The target is an ABM domain-containing protein from Paenibacillus. Its binding site spans several helices, nearby loops and a little of one strand, mixing aromatic side chains with acidic ones.

Target sequence: MYICFVEYKIEDRYLNAYRDFMKEAKGQYSNMNIYEGTDQHGLFVELWQSESGEGAQQIKEERCSEHSSFAAVGEWISGGASKLHAWVFKPF

Starting antibody Fv: VH: EVKLEESGGGLVQPGGSMKLSCVASGINFNLFKMSWVRQSPEKGLEWVAEIGNAYLPTATHYAASVKGRFTISRDDSKSSVYLQMNNLRPEDTGIYYCTTFEPLVNAFTYWGQGTSLTVSS VL: DIVLTQSPASLAVSLGQRATISCRASESVLSKDINYLNWFQQRPGQPPKLLIYAASRLASGVPARFSGSGSGTDFSLNIHPMEEDDTAMYFCQQSNKYPFTFGGGTKLEIK

All structures and outcomes here are computed predictions, and none has been checked by experiment. Numbering is sequential along each chain. Binder residues are marked heavy or light, and unmarked residues belong to the target.

## Light 34

What happens on changing light isoleucine 34 to arginine, in CDR-L1? The mutant is expected to be a far stronger binder, and the edit is kept. Isoleucine lay against Glu61, whereas arginine rests on Glu62 and forms a salt bridge with it. Positive charge appears to suit this acidic patch.

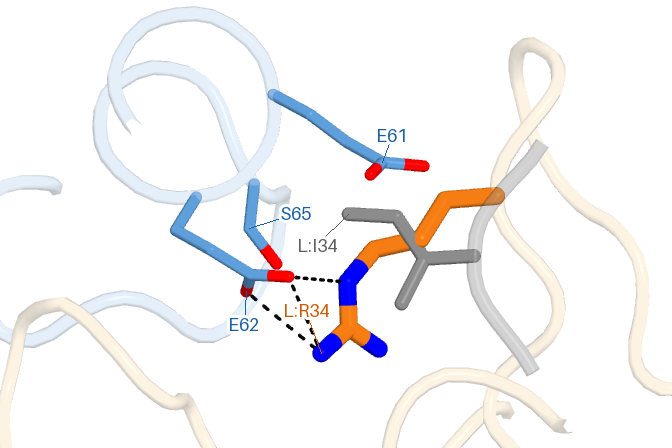
Light isoleucine 34 (old, gray) to arginine (new, orange), with target Glu61, Glu62 and Ser65 in blue. Throughout, dashed lines are the polar contacts of just the one model drawn; the text counts only contacts that most of the models share.

## Light 33

Next door, what about light aspartate 33 to asparagine? Predicted binding is about the same, so aspartate stays. Both side chains only graze Glu61, probably too lightly for the charge to matter.

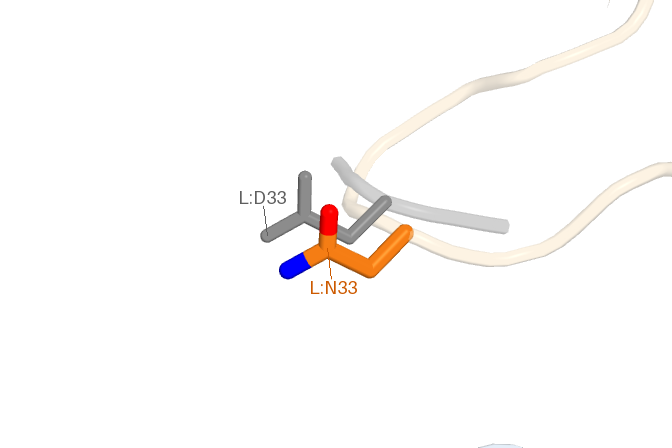
Light aspartate 33 to asparagine, with no target residue near enough to draw.

## Light 36 and 95

How do light tyrosine 36 to serine and light serine 95 to threonine fare together? They outperform the best design so far in silico and are carried forward. Light 36 gives up its contacts with Ser65 and His67, and light 95 its backbone hydrogen bond to His67, while light Tyr98 settles against that histidine. These changes do not readily explain the gain.

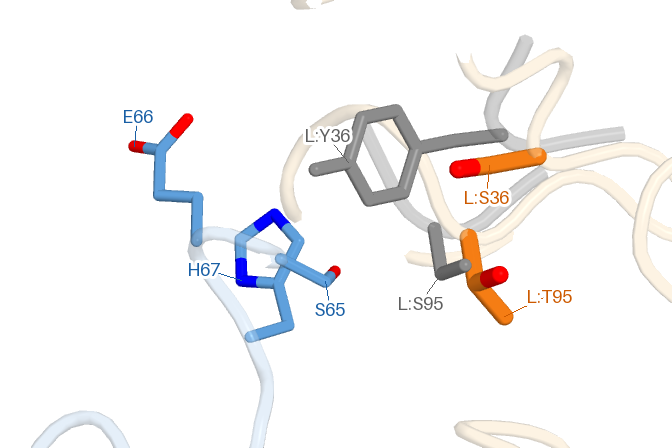
Light tyrosine 36 to serine and serine 95 to threonine, near target Ser65, Glu66 and His67.

## Heavy 31, 33 and 106, light 33

What follows from heavy leucine 31 to glutamine, heavy lysine 33 to leucine, heavy asparagine 106 to serine and light aspartate 33 to histidine? The mutant underperforms severely in silico and is dropped. It cannot be placed reliably on the target. Previously, heavy Leu31 nestled against Phe21 and Ala25, heavy Lys33 hydrogen-bonded to the His67 backbone, and heavy Asn106 to Glu62. Any of these could matter.

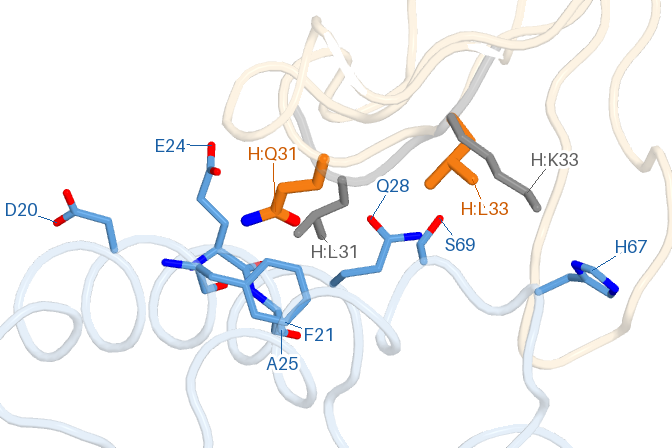
Heavy leucine 31 to glutamine and lysine 33 to leucine, laid onto the earlier pose near target Phe21, Ala25 and His67.

## Heavy 31

How does heavy leucine 31 to methionine, in CDR-H1, compare? It comes out about level in silico, and leucine remains. Methionine still covers Phe21, Glu24 and Ala25, though not Gln28, suggesting that a similar hydrophobic chain can serve.

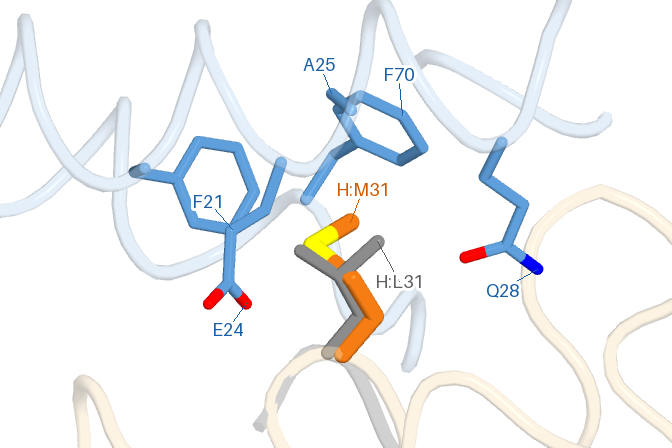
Heavy leucine 31 to methionine, near target Phe21, Glu24, Ala25 and Gln28.

## Heavy 55

In CDR-H2, what does heavy tyrosine 55 to arginine do? A far weaker binder is expected, so tyrosine stays. Its ring lay against Asp20, Phe21 and Trp76, and it hydrogen-bonded to Glu24; the mutant has no dependable placement. Despite the nearby acids, positive charge seems a poor substitute for that fit.

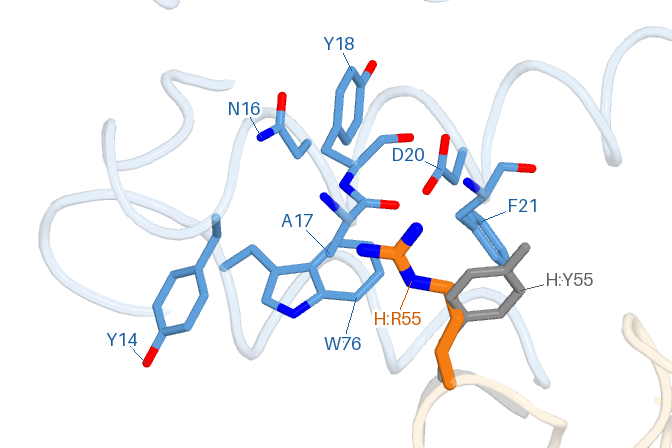
Heavy tyrosine 55 to arginine, laid onto the earlier pose near target Asp20, Phe21 and Trp76.

## Heavy 106

What comes of heavy asparagine 106 to aspartate, in CDR-H3? It underperforms in silico and is set aside. Asparagine hydrogen-bonded to the side chain and backbone of Glu62. Aspartate lacks the donating amide and brings negative charge close to that glutamate, which probably repels it.

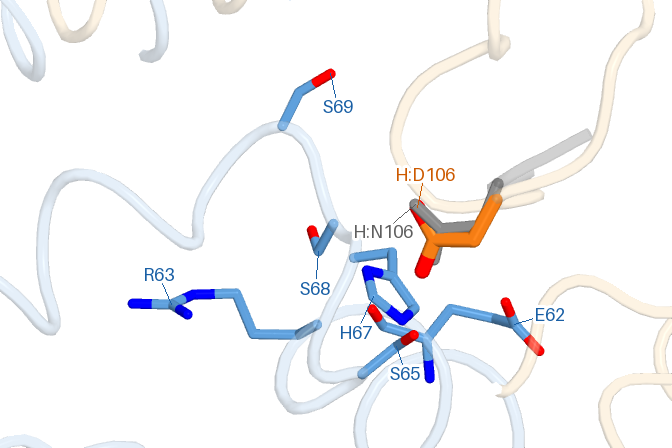
Heavy asparagine 106 to aspartate, near target Glu62 and Ser68.

## Light 54

How does the design respond to light alanine 54 to tyrosine, in CDR-L2? It is expected to be a much weaker binder, so alanine is retained. Alanine hardly reached Glu62, and tyrosine hydrogen-bonds to it. However, heavy Leu104 loses Arg63 and Phe70, and heavy Asn106 its bond to the Glu62 backbone. The added bulk may unseat CDR-H3.

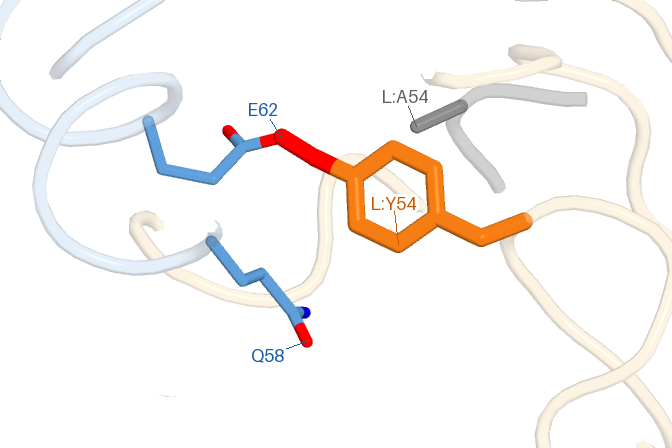
Light alanine 54 to tyrosine, near target Gln58 and Glu62.

## Heavy 105

What is the effect of heavy valine 105 to glycine? A stronger binder is expected, and glycine is adopted. Neither residue does more than brush the target, but hydrogen bonds appear from heavy Glu102 to Gln28, heavy Pro103 to Ser69 and heavy Asn106 to Ser65, while some other contacts lapse. Glycine may let the loop settle more comfortably.

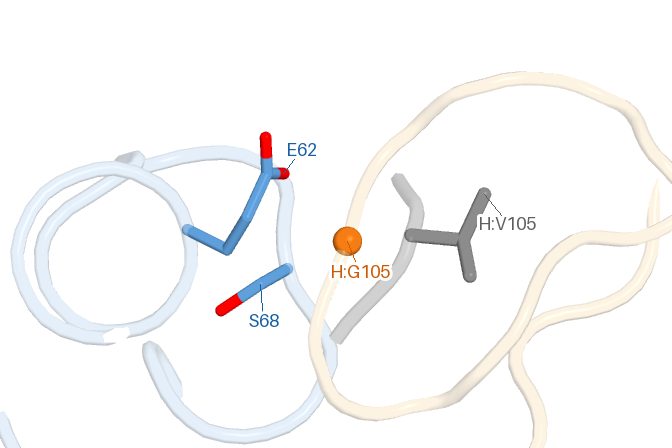
Heavy valine 105 to glycine, near target Glu62 and Ser68.

## Heavy 101

Does heavy phenylalanine 101 to tryptophan make a difference? Hardly any in silico, so it is not kept. The larger ring leans on His67, which phenylalanine only skimmed, but losses elsewhere, including the bond from heavy Asn106 to Ser65, may cancel the benefit.

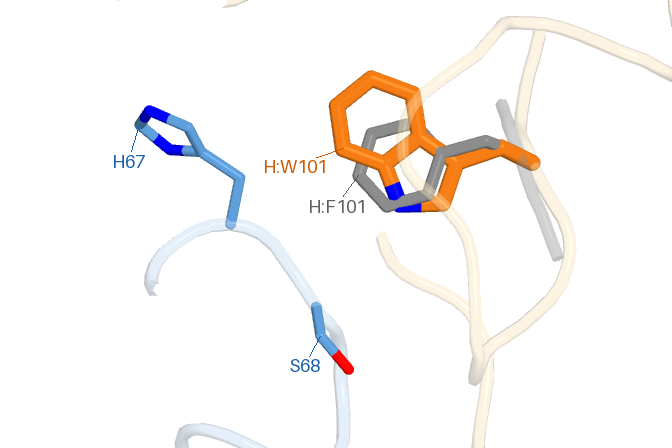
Heavy phenylalanine 101 to tryptophan, near target His67 and Ser68.

## Heavy 55 and 104

What if heavy tyrosine 55 to threonine accompanies heavy leucine 104 to glycine? The pair greatly underperforms in silico and is discarded. No trustworthy bound arrangement emerges. Gone are the ring against Phe21 and Trp76 and the leucine among Tyr29, Trp48 and Phe70. Lost hydrophobic packing is a likely cause, though each edit's share is unknown.

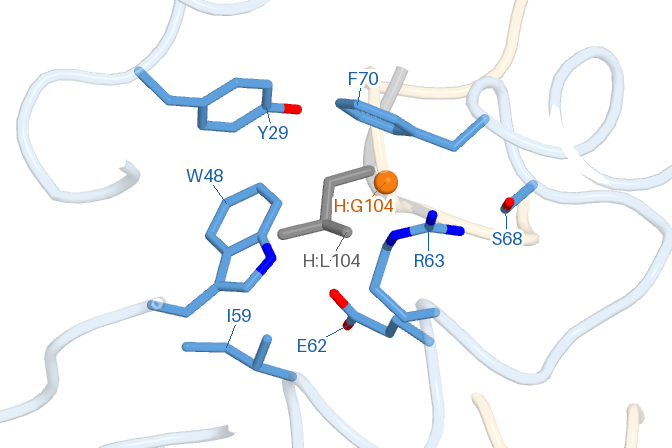
Heavy leucine 104 to glycine, near target Tyr29, Trp48 and Phe70.

## Heavy 53, light 53, 97 and 100

Where do heavy asparagine 53 to histidine, light tyrosine 53 to asparagine, light lysine 97 to asparagine and light phenylalanine 100 to tyrosine lead? The mutant outperforms the best design so far in silico and replaces it. Heavy His53 keeps the hydrogen bond to the Ser69 backbone and adds packing against Phe21 and Ser69. Light Tyr100 still rests on His67 and now hydrogen-bonds to it. Light 53, in the framework, loses its bond to Gln58, and light 97 stays marginal. The new contacts plausibly help, but no single edit can be credited.

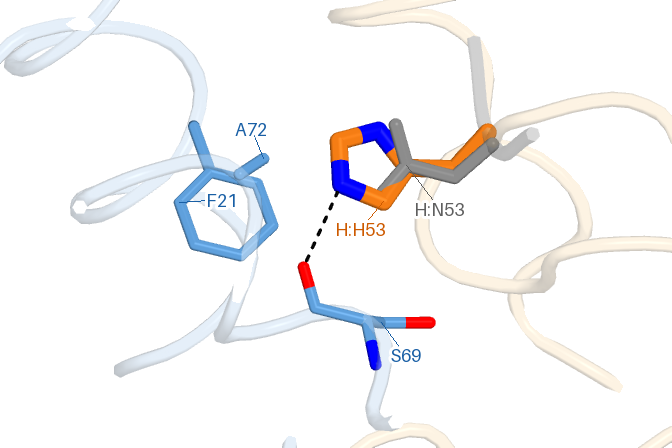
Heavy asparagine 53 to histidine, near target Phe21, Ser69 and Ala72.

## Heavy 55 again

And heavy tyrosine 55 to isoleucine? This mutant is expected to be a far weaker binder and is rejected. Isoleucine keeps Phe21 and Trp76 and reaches Ala17, but loses Asp20 and Glu24. Heavy Asn30 also loses its hydrogen bond to Glu24. Hydrophobicity alone appears insufficient here.

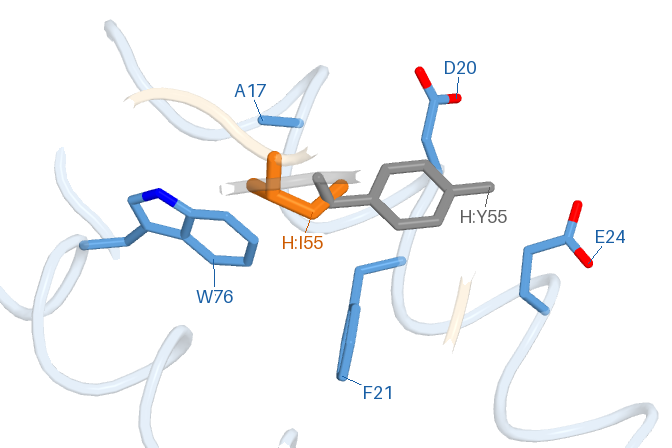
Heavy tyrosine 55 to isoleucine, near target Ala17, Phe21, Glu24 and Trp76.

## Heavy 104 and 105, light 33 and 96

What results from heavy leucine 104 to methionine, heavy glycine 105 to asparagine, light aspartate 33 to glutamate and light asparagine 96 to valine? The combination underperforms in silico and is left behind. Methionine keeps leucine's aromatic partners while trading Glu62 for Ile59, and light 96 keeps its backbone bond to His67. Light Glu33 gains a hydrogen bond to Gln57 and a salt bridge with Lys60, but presses near Glu61. That repulsion or the loss of glycine's flexibility could contribute.

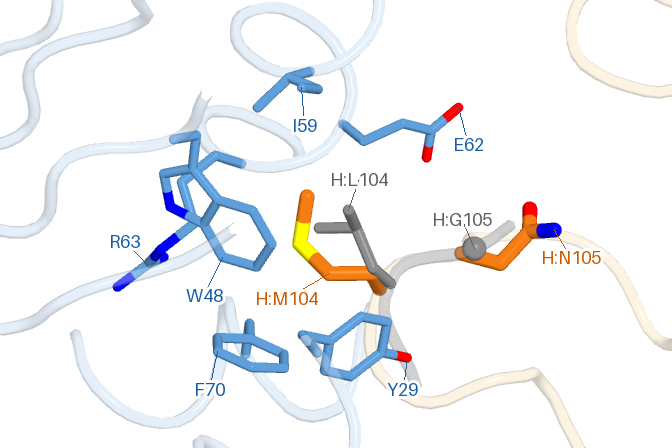
Heavy leucine 104 to methionine and glycine 105 to asparagine, near target Tyr29, Trp48, Ile59 and Phe70.

## Light 95

In CDR-L3, how does light threonine 95 to glycine fare? Expected binding is essentially unchanged, and threonine stays. A glancing contact with His67 becomes a backbone hydrogen bond, and light Lys32 pairs with Glu66. Heavy Asn106 meanwhile loses bonds to Glu62 and Ser68, perhaps evening the balance.

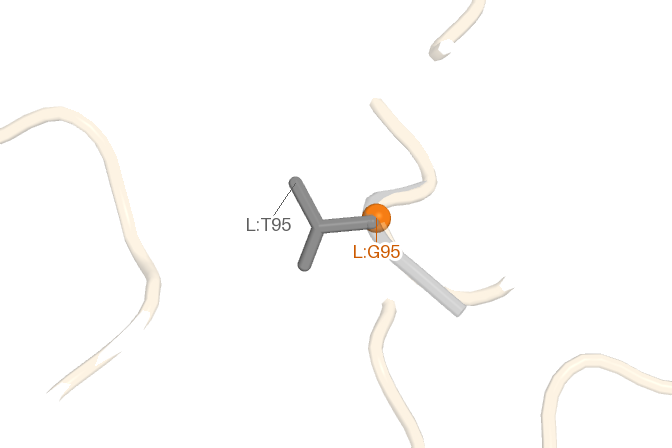
Light threonine 95 to glycine, with no target residue within drawing distance.

## Heavy 31 again

What does heavy leucine 31 to tyrosine bring? It underperforms by a wide margin in silico, so leucine is kept. Tyrosine touches the same target residues, but heavy Asn28 and heavy Asn30 lose contacts with Glu24. Since methionine is tolerated, the bulky ring may be displacing its neighbors.

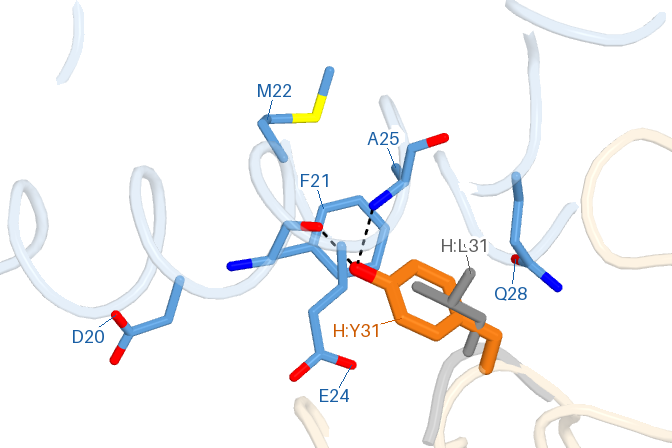
Heavy leucine 31 to tyrosine, near target Phe21, Glu24, Ala25 and Gln28.

## What this target wants

The overall best design carries heavy His53 and Gly105 with light Arg34, Ser36, Asn53, Thr95, Asn97 and Tyr100. It is expected to be a far stronger binder than the starting antibody.

Final sequence: VH: EVKLEESGGGLVQPGGSMKLSCVASGINFNLFKMSWVRQSPEKGLEWVAEIGHAYLPTATHYAASVKGRFTISRDDSKSSVYLQMNNLRPEDTGIYYCTTFEPLGNAFTYWGQGTSLTVSS VL: DIVLTQSPASLAVSLGQRATISCRASESVLSKDRNSLNWFQQRPGQPPKLLINAASRLASGVPARFSGSGSGTDFSLNIHPMEEDDTAMYFCQQTNNYPYTFGGGTKLEIK

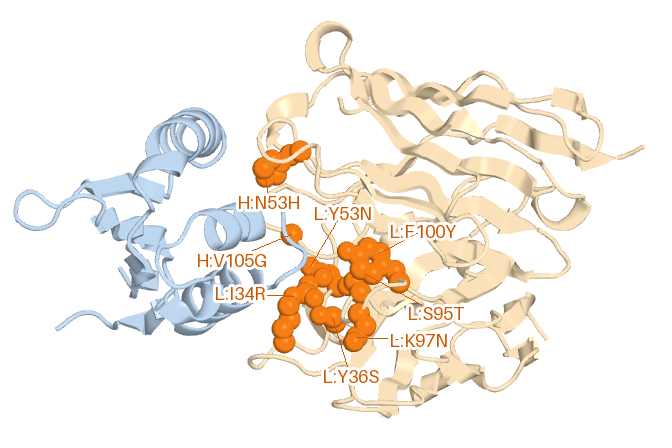
The final complex, with the target pale blue, the binder pale orange and side chains that differ from the start as orange spheres.

The predictions favor well-fitted side chains on the target's aromatic patches: leucine or methionine at heavy 31 against Phe21, tyrosine at heavy 55 to cover Phe21 and Trp76 while bonding to Glu24, and probably leucine at heavy 104 among Tyr29, Trp48 and Phe70. Around Glu62, they favor positive charge at light 34, a neutral hydrogen-bond donor at heavy 106 and glycine at heavy 105. Polar rings at heavy 53 and light 100 also look suitable, though they are supported only as part of a group.

The predictions argue against replacing heavy Tyr55, placing an acid at heavy 106, or putting a bulky ring at heavy 31 or light 54, where a side chain can keep or gain contacts of its own while its neighbors lose theirs.